# Designing a minibinder against dihydrodipicolinate synthase

Target, dihydrodipicolinate synthase from Gammaproteobacteria: MRKLSQLRSQSETLGLRRISVLVGNGGLFLPQELARGADGAMTGFAWPEMLVQVCQAYSDGDPGRGEDIFDCYLPLLRHEFQYGIGLGLRKEALRRRGAIKSAAVRQPGPVLDRIDQQELSGLMARLERKLADKGLN

Starting binder: SNPIPSPEIMELMKSEGYATVEKDEDGEIVKLTLKPEYPFADMLEDEDGNEIWLLINVKTLKIVTVN

In silico complex, binder last:
Amino acid sequence: MRKLSQLRSQSETLGLRRISVLVGNGGLFLPQELARGADGAMTGFAWPEMLVQVCQAYSDGDPGRGEDIFDCYLPLLRHEFQYGIGLGLRKEALRRRGAIKSAAVRQPGPVLDRIDQQELSGLMARLERKLADKGLN
Amino acid sequence: SNPIPSPEIMELMKSEGYATVEKDEDGEIVKLTLKPEYPFADMLEDEDGNEIWLLINVKTLKIVTVN
């Protein structure tokens, strides 16, 4: 977590200060980073509303709830963190969610094949089921 | 790496109501402040290298795009 202190320092030296200190580890360790004093996250995760809800739970003094929310998304977070194709997965998920129009990446770069697309669809459906089962949708 | 919006994107964030901008005597932007409704930002690049900024509205949970 040394990167948190470094990110705060870099953010402050550039004069762009109303973006709170945000963690950059793909959100994978968000609960632990919030427990260590992070204000939130700067991440490429395609469900930023999870980040908002987890940060709110910690701000409310309910880290256990934050961890419960986070755990629903962890399969997608892990999948997005993959070396080599993670950017492509994030962009495709954002495209499917309507946040961006194209998932194309600058070449040379990751290209999703048909199996990658099917795996992403399965994980997205699994997320929806987990959220429904927990009453979090 | 801490991406910083280009001056063009910072002006667009201001004009679309997502941020305020402070300038020095020469007109150079010296500070960008995201409004409290948009405390999170992410940067992507399109296939041509153009920056796309995503902001999340913390009240609606909707993502807005600045490009």

All structures and binding outcomes here are computed, not measured.

## Step 1: Asn2→His, Lys31→Asp, Glu47→Trp

What do these three binder substitutions do?

Result: Predicted binding is about the same, and the starting sequence remains the working design. Asn2 and Lys31 only graze the target, while Glu47 rests on its Ala104. The variant's placement is uncertain, so its contacts cannot be read.

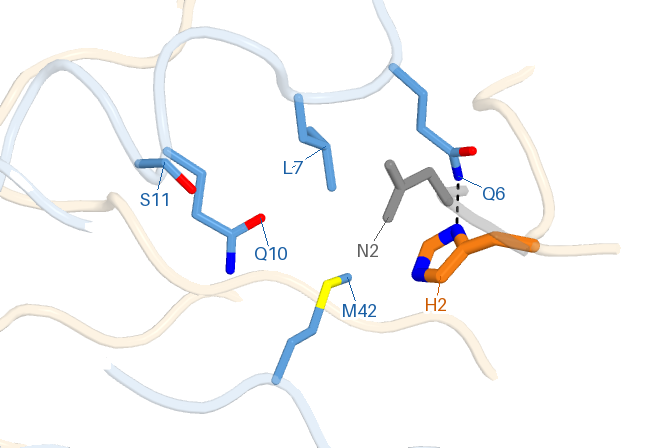
Asn2→His near the target's Gln6 and Leu7, with the old side chain gray, the new one orange and target residues blue. Only one of the repeated predictions is pictured each time, with dashes for its possible hydrogen bonds; the description keeps to bonds found in a majority of the models.

## Step 2: Thr65→Tyr

Can tyrosine replace this strand threonine?

Result: The modelled interaction gets weaker. Thr65 hydrogen-bonds to the backbone of the target's Ala99. Tyrosine holds its hydroxyl much farther out, probably forfeiting that bond, though the model cannot place the variant reliably.

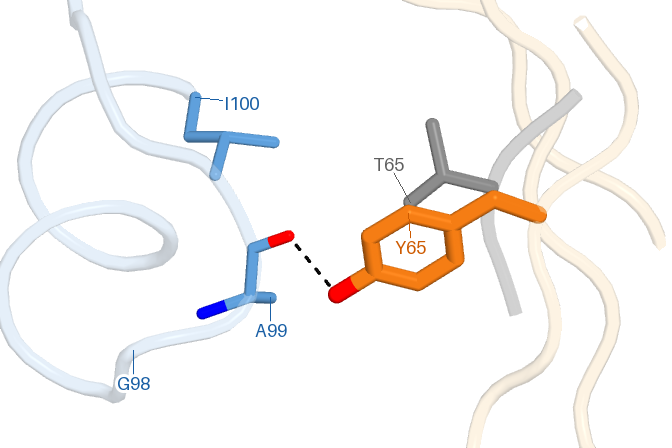
Thr65→Tyr beside the target's Ala99 and Ile100.

## Step 3: Leu54→Lys

How does a charge fare at strand position 54?

Result: The variant is less likely to bind, by the model. Leu54 lies against Leu94 on a target helix. No clear pose emerges with lysine, which plausibly suits this nonpolar spot poorly.

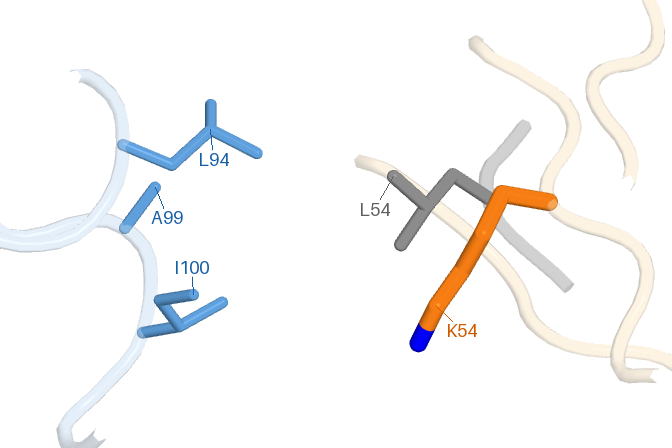
Leu54→Lys beside the target's Leu94.

## Step 4: Asp42→Ile

What if this strand aspartate turns hydrophobic?

Result: The substitution is expected to reduce affinity. Asp42 forms a salt bridge with the target's Arg90, which isoleucine cannot do. That loss may explain why the pose becomes uncertain.

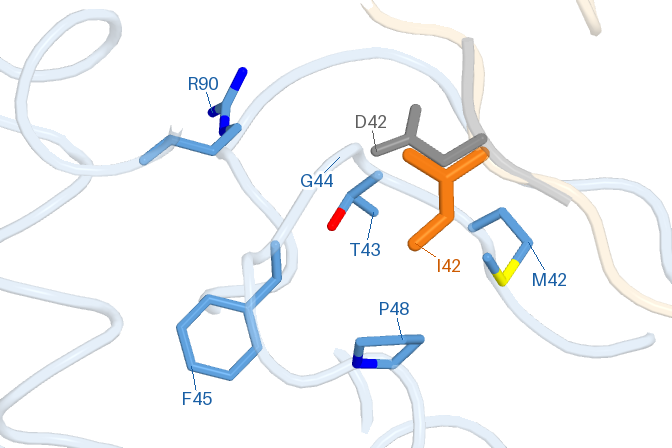
Asp42→Ile near the target's Thr43 and Arg90.

## Step 5: Thr33→Lys, Phe40→Leu, Ile63→Val

What follows from these three strand substitutions?

Result: They are predicted to destabilize the complex. Thr33 has no steady contact, but Phe40 meets the target's Val52 and Cys55, and Ile63 its Pro48 and Ala99. Shrinking both could loosen the packing, though the unresolved pose leaves this unconfirmed.

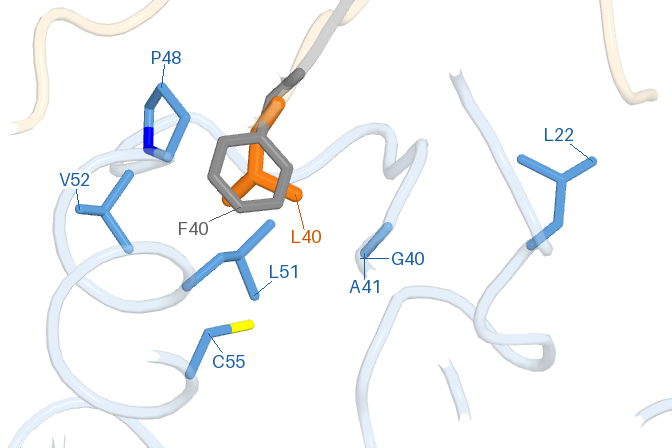
Phe40→Leu near the target's Val52 and Cys55.

## Step 6: Thr33→Val, Leu44→Val, Gly49→Asp

How do two valines and an aspartate fare?

Result: Modelled binding weakens, with no dependable pose. Leu44 nestles against the target's Arg90, Lys91 and Ile100, which valine may be too short to reach. Gly49 only skims the target's Arg106, and the individual effects cannot be separated.

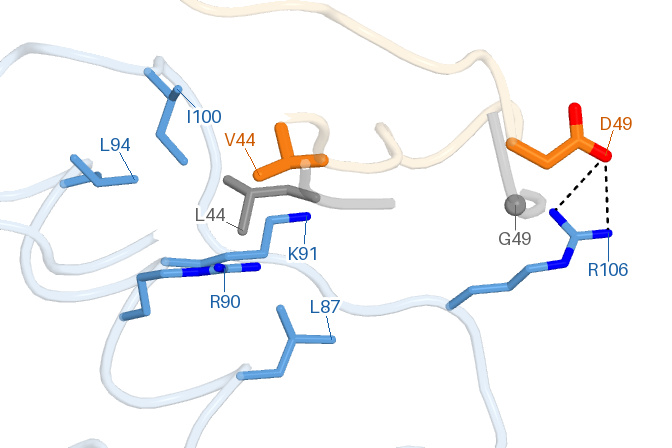
Leu44→Val and Gly49→Asp near the target's Arg90, Lys91 and Arg106.

## Step 7: Val30→Thr, Glu47→Tyr, Leu61→Ile

What does this mix of strand and loop substitutions do?

Result: By the model, binding becomes less likely. Val30 is marginal, Glu47 touches the target's Ala104, and Leu61 covers its Glu49 and Val52. Isoleucine's earlier branching might fit that helix less well, but without a trustworthy pose the cause stays open.

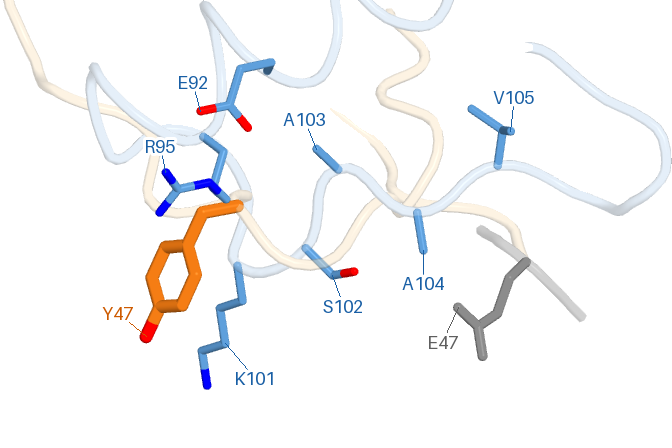
Glu47→Tyr near the target's Ala104, with the variant overlaid on the earlier pose.

## Step 8: Phe40→Ile, Asp46→Trp, Ile52→Leu

What happens when hydrophobic bulk is redistributed?

Result: Expected affinity falls, and the binder's position is unclear. Asp46 and Ile52 hardly reach the target, leaving Phe40 as the main contact altered. As in step 5, losing its ring may matter, but neither step isolates it.

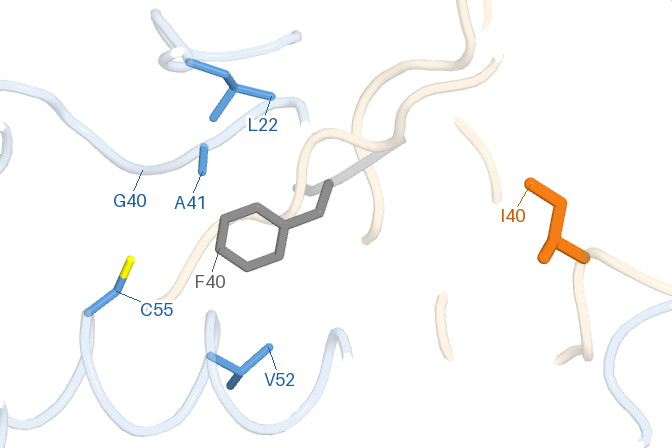
Phe40→Ile near the target's Val52 and Cys55, with the variant overlaid on the earlier pose.

## Step 9: Ile4→Arg, Lys31→Glu, Ala41→Met

What do two charge changes and a methionine do?

Result: The modelled interaction gets stronger, and this becomes the working design. Ala41 only brushed the target's Met42, whereas Met41 settles on its Pro48. Arg4 gives up isoleucine's contacts with the target's Leu14 and Leu16, and Glu31 stays peripheral.

As the pose shifts, the binder's Leu32, Phe40 and Leu44 lose the target's Leu16, Val52 and Ile100, respectively. No single substitution can be credited.

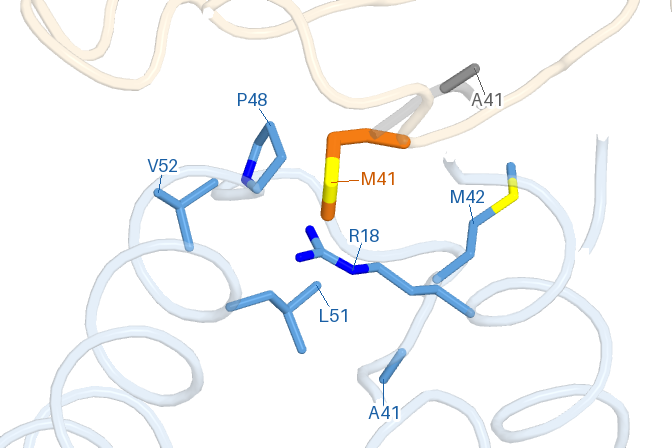
Ala41→Met near the target's Met42 and Pro48.

## Step 10: Asp42→Ser

Can a small polar residue stand in for aspartate?

Result: Serine is predicted to destabilize the complex. Asp42 now only grazes the target's Met42, Thr43, Gly44 and Arg90, and serine keeps just a touch on Thr43. The binder shifts, losing Met41's packing and Thr65's hydrogen bond. Charge near the target's Arg90 may matter even without a steady salt bridge.

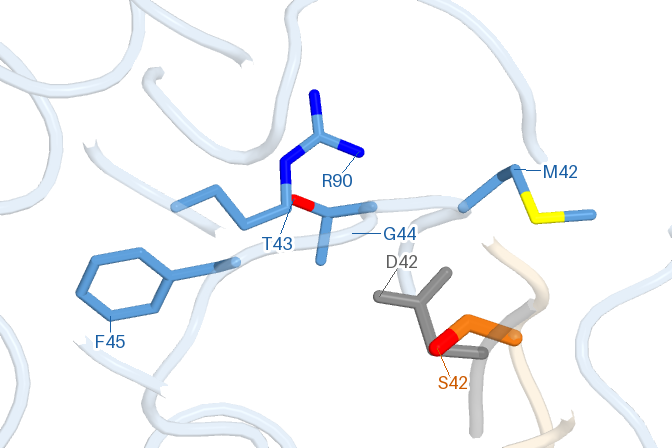
Asp42→Ser near the target's Thr43 and Arg90.

## Step 11: Ile56→Thr

What does a hydroxyl do at strand position 56?

Result: Predicted affinity drops sharply, and no reliable pose remains. Ile56 sits on Pro48, Glu49 and Val52 of a target helix. Threonine is also branched but is smaller and polar, so hydrophobic bulk appears essential here.

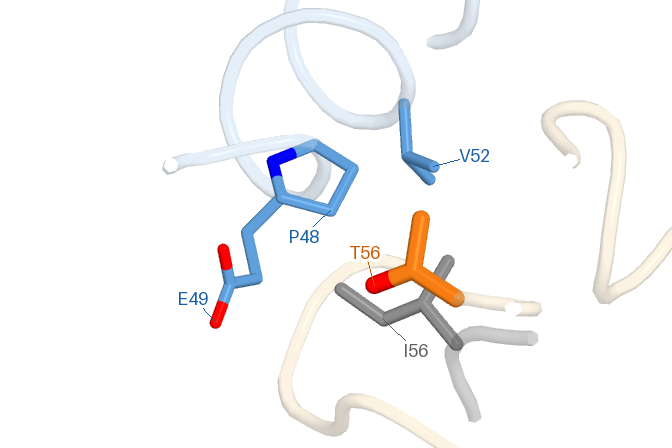
Ile56→Thr beside the target's Pro48, Glu49 and Val52.

## Step 12: Leu61→Asn

Can an amide take this leucine's place?

Result: The binder is less likely to bind, by the model. Leu61 spans the target's Glu49, Val52 and Gln53, while asparagine keeps only Glu49. The pose moves, and Met41 leaves the target's Pro48. Leucine's nonpolar shape seems to match this helix face.

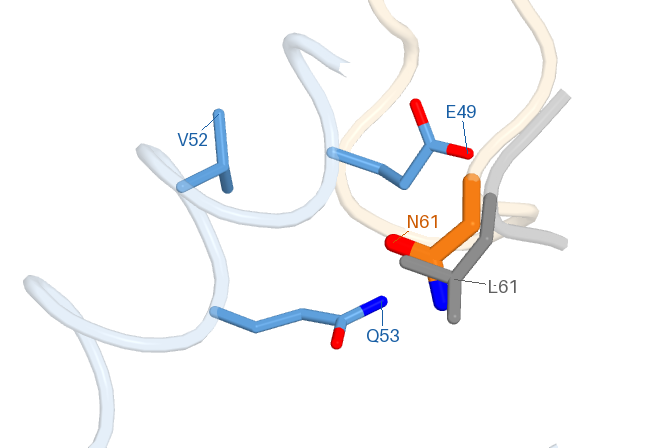
Leu61→Asn beside the target's Glu49, Val52 and Gln53.

## Step 13: Glu31→Lys, Asp48→Glu, Leu54→Phe

How do a reversion, a longer acid and a ring combine?

Result: The modelled interaction gets much weaker, with no settled pose. Glu31 and Asp48 are fringe contacts, whereas Leu54 presses on the target's Leu94. Phenylalanine may crowd that spot. Taken with step 3, this hints that both size and polarity matter.

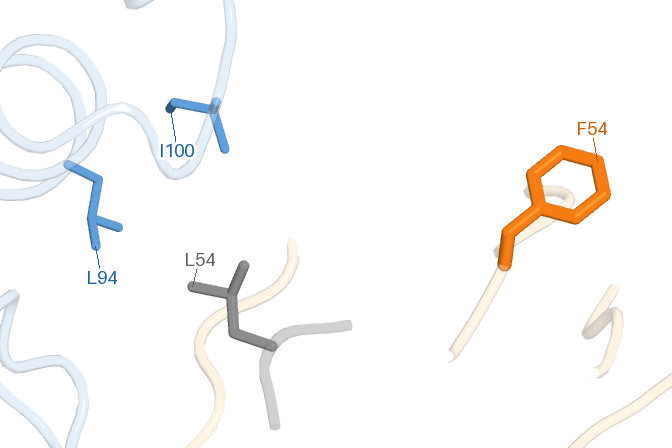
Leu54→Phe near the target's Leu94 and Ile100, with the variant overlaid on the earlier pose.

## Step 14: Asp42→Leu

What about leucine at position 42?

Result: It is expected to reduce affinity greatly, and the pose becomes uncertain. Like isoleucine and serine, leucine removes the negative charge near the target's Arg90, the likeliest shared explanation.

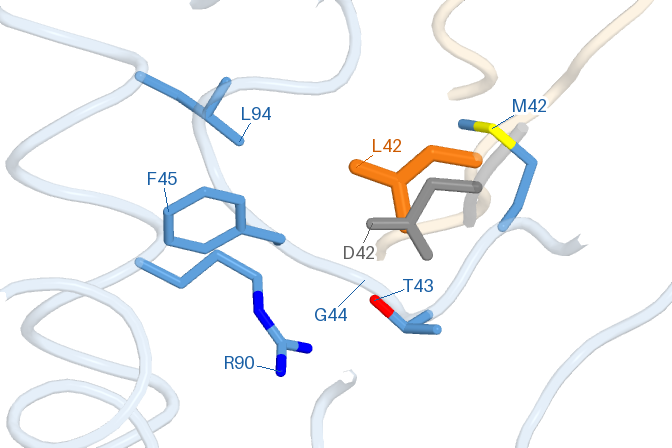
Asp42→Leu near the target's Thr43 and Arg90.

## Step 15: Pro39→Arg

What happens when this strand proline becomes arginine?

Result: The variant is far more likely to bind, by the model, and becomes the working design. Neither residue contacts the target steadily, so the effect looks indirect. The pose shifts, and Met41 gains the target's Leu94. Replacing proline frees the backbone and restores an amide hydrogen, perhaps letting the strand sit better.

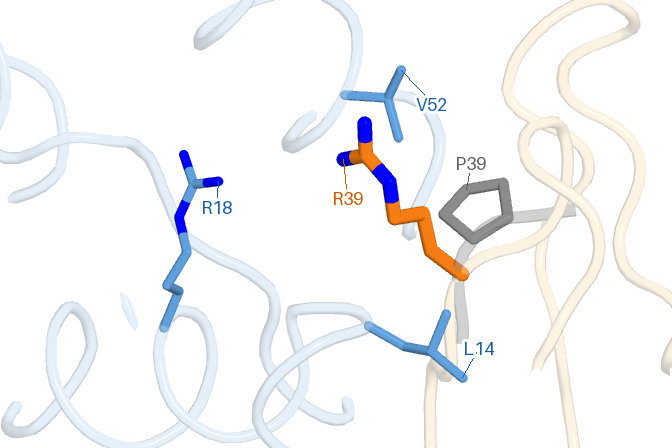
Pro39→Arg with the target's Leu14, Arg18 and Val52.

## Step 16: Met41→Ala

What does returning to alanine do?

Result: The reversion is predicted to stabilize the complex and is carried forward. Met41 touches the target's Ala46, Pro48 and Leu94, while alanine keeps only Pro48 as the pose shifts. Contacts alone do not explain the gain. A small residue may seat better here, and methionine may not have driven step 9.

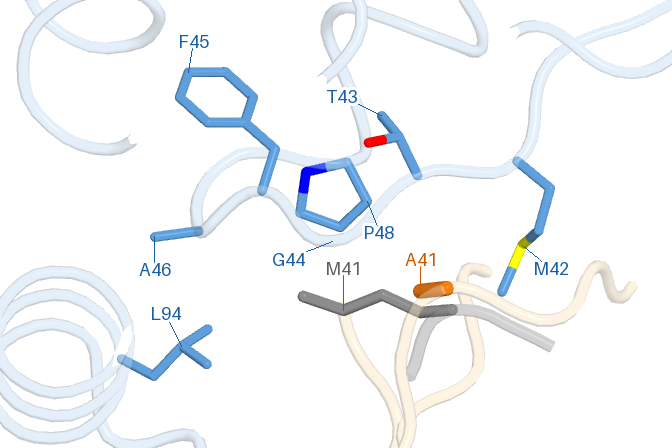
Met41→Ala near the target's Ala46, Pro48 and Leu94.

## Step 17: Met43→Lys

How does lysine fare at strand position 43?

Result: Expected affinity is essentially unchanged, so the working design stays. The pose moves, but neither side chain holds a steady target contact, which fits the indifference.

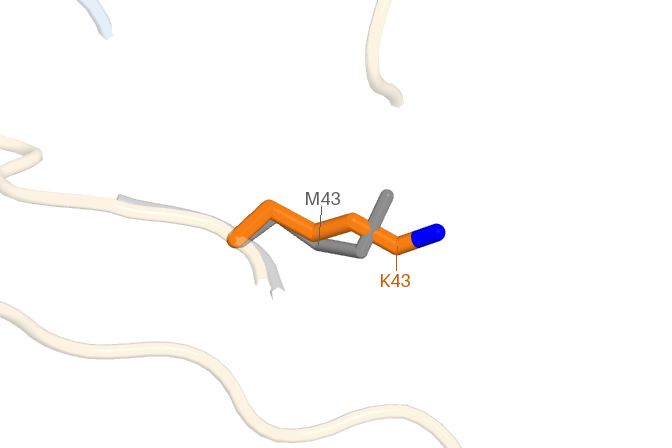
Met43→Lys with the old binder overlaid on the new pose, and no target residue close enough to draw.

## The final design

The best design comes from step 16 and carries Ile4→Arg, Lys31→Glu and Pro39→Arg. Its modelled interaction is far stronger than the starting design's, and its interface is confidently predicted.

Final sequence: SNPRPSPEIMELMKSEGYATVEKDEDGEIVELTLKPEYRFADMLEDEDGNEIWLLINVKTLKIVTVN

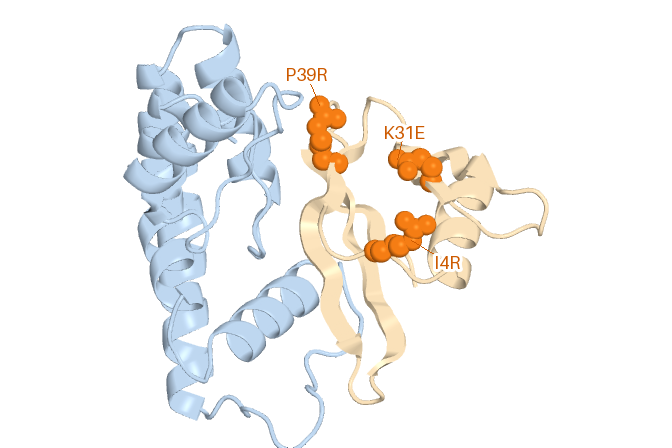
The final complex, with the target pale blue, the binder pale orange and side chains that differ from the start as orange spheres.

## What this target wants

The predictions favor hydrophobic side chains on the target helix running through Pro48, Glu49, Val52 and Gln53. The binder's Ile56 and Leu61 cover it, joined by Val58, Ile63 and a small Ala41. Nearby, binder Leu54 meets target Leu94, and binder Phe40 and Leu44 rest on target Met42 and Lys91.

They also favor precise polar partners. The binder's Asp42 forms a salt bridge with the target's Arg90, and Thr65 hydrogen-bonds to the target's Ala99 backbone. Binder Glu45 makes a backbone hydrogen bond to target Lys91 and a salt bridge with target Arg106.

In the binder, the predictions argue against polar replacements at 54, 56 and 61, an uncharged residue at 42 and tyrosine at 65. They prefer arginine to proline at 39, so a position without a steady target contact can still matter greatly.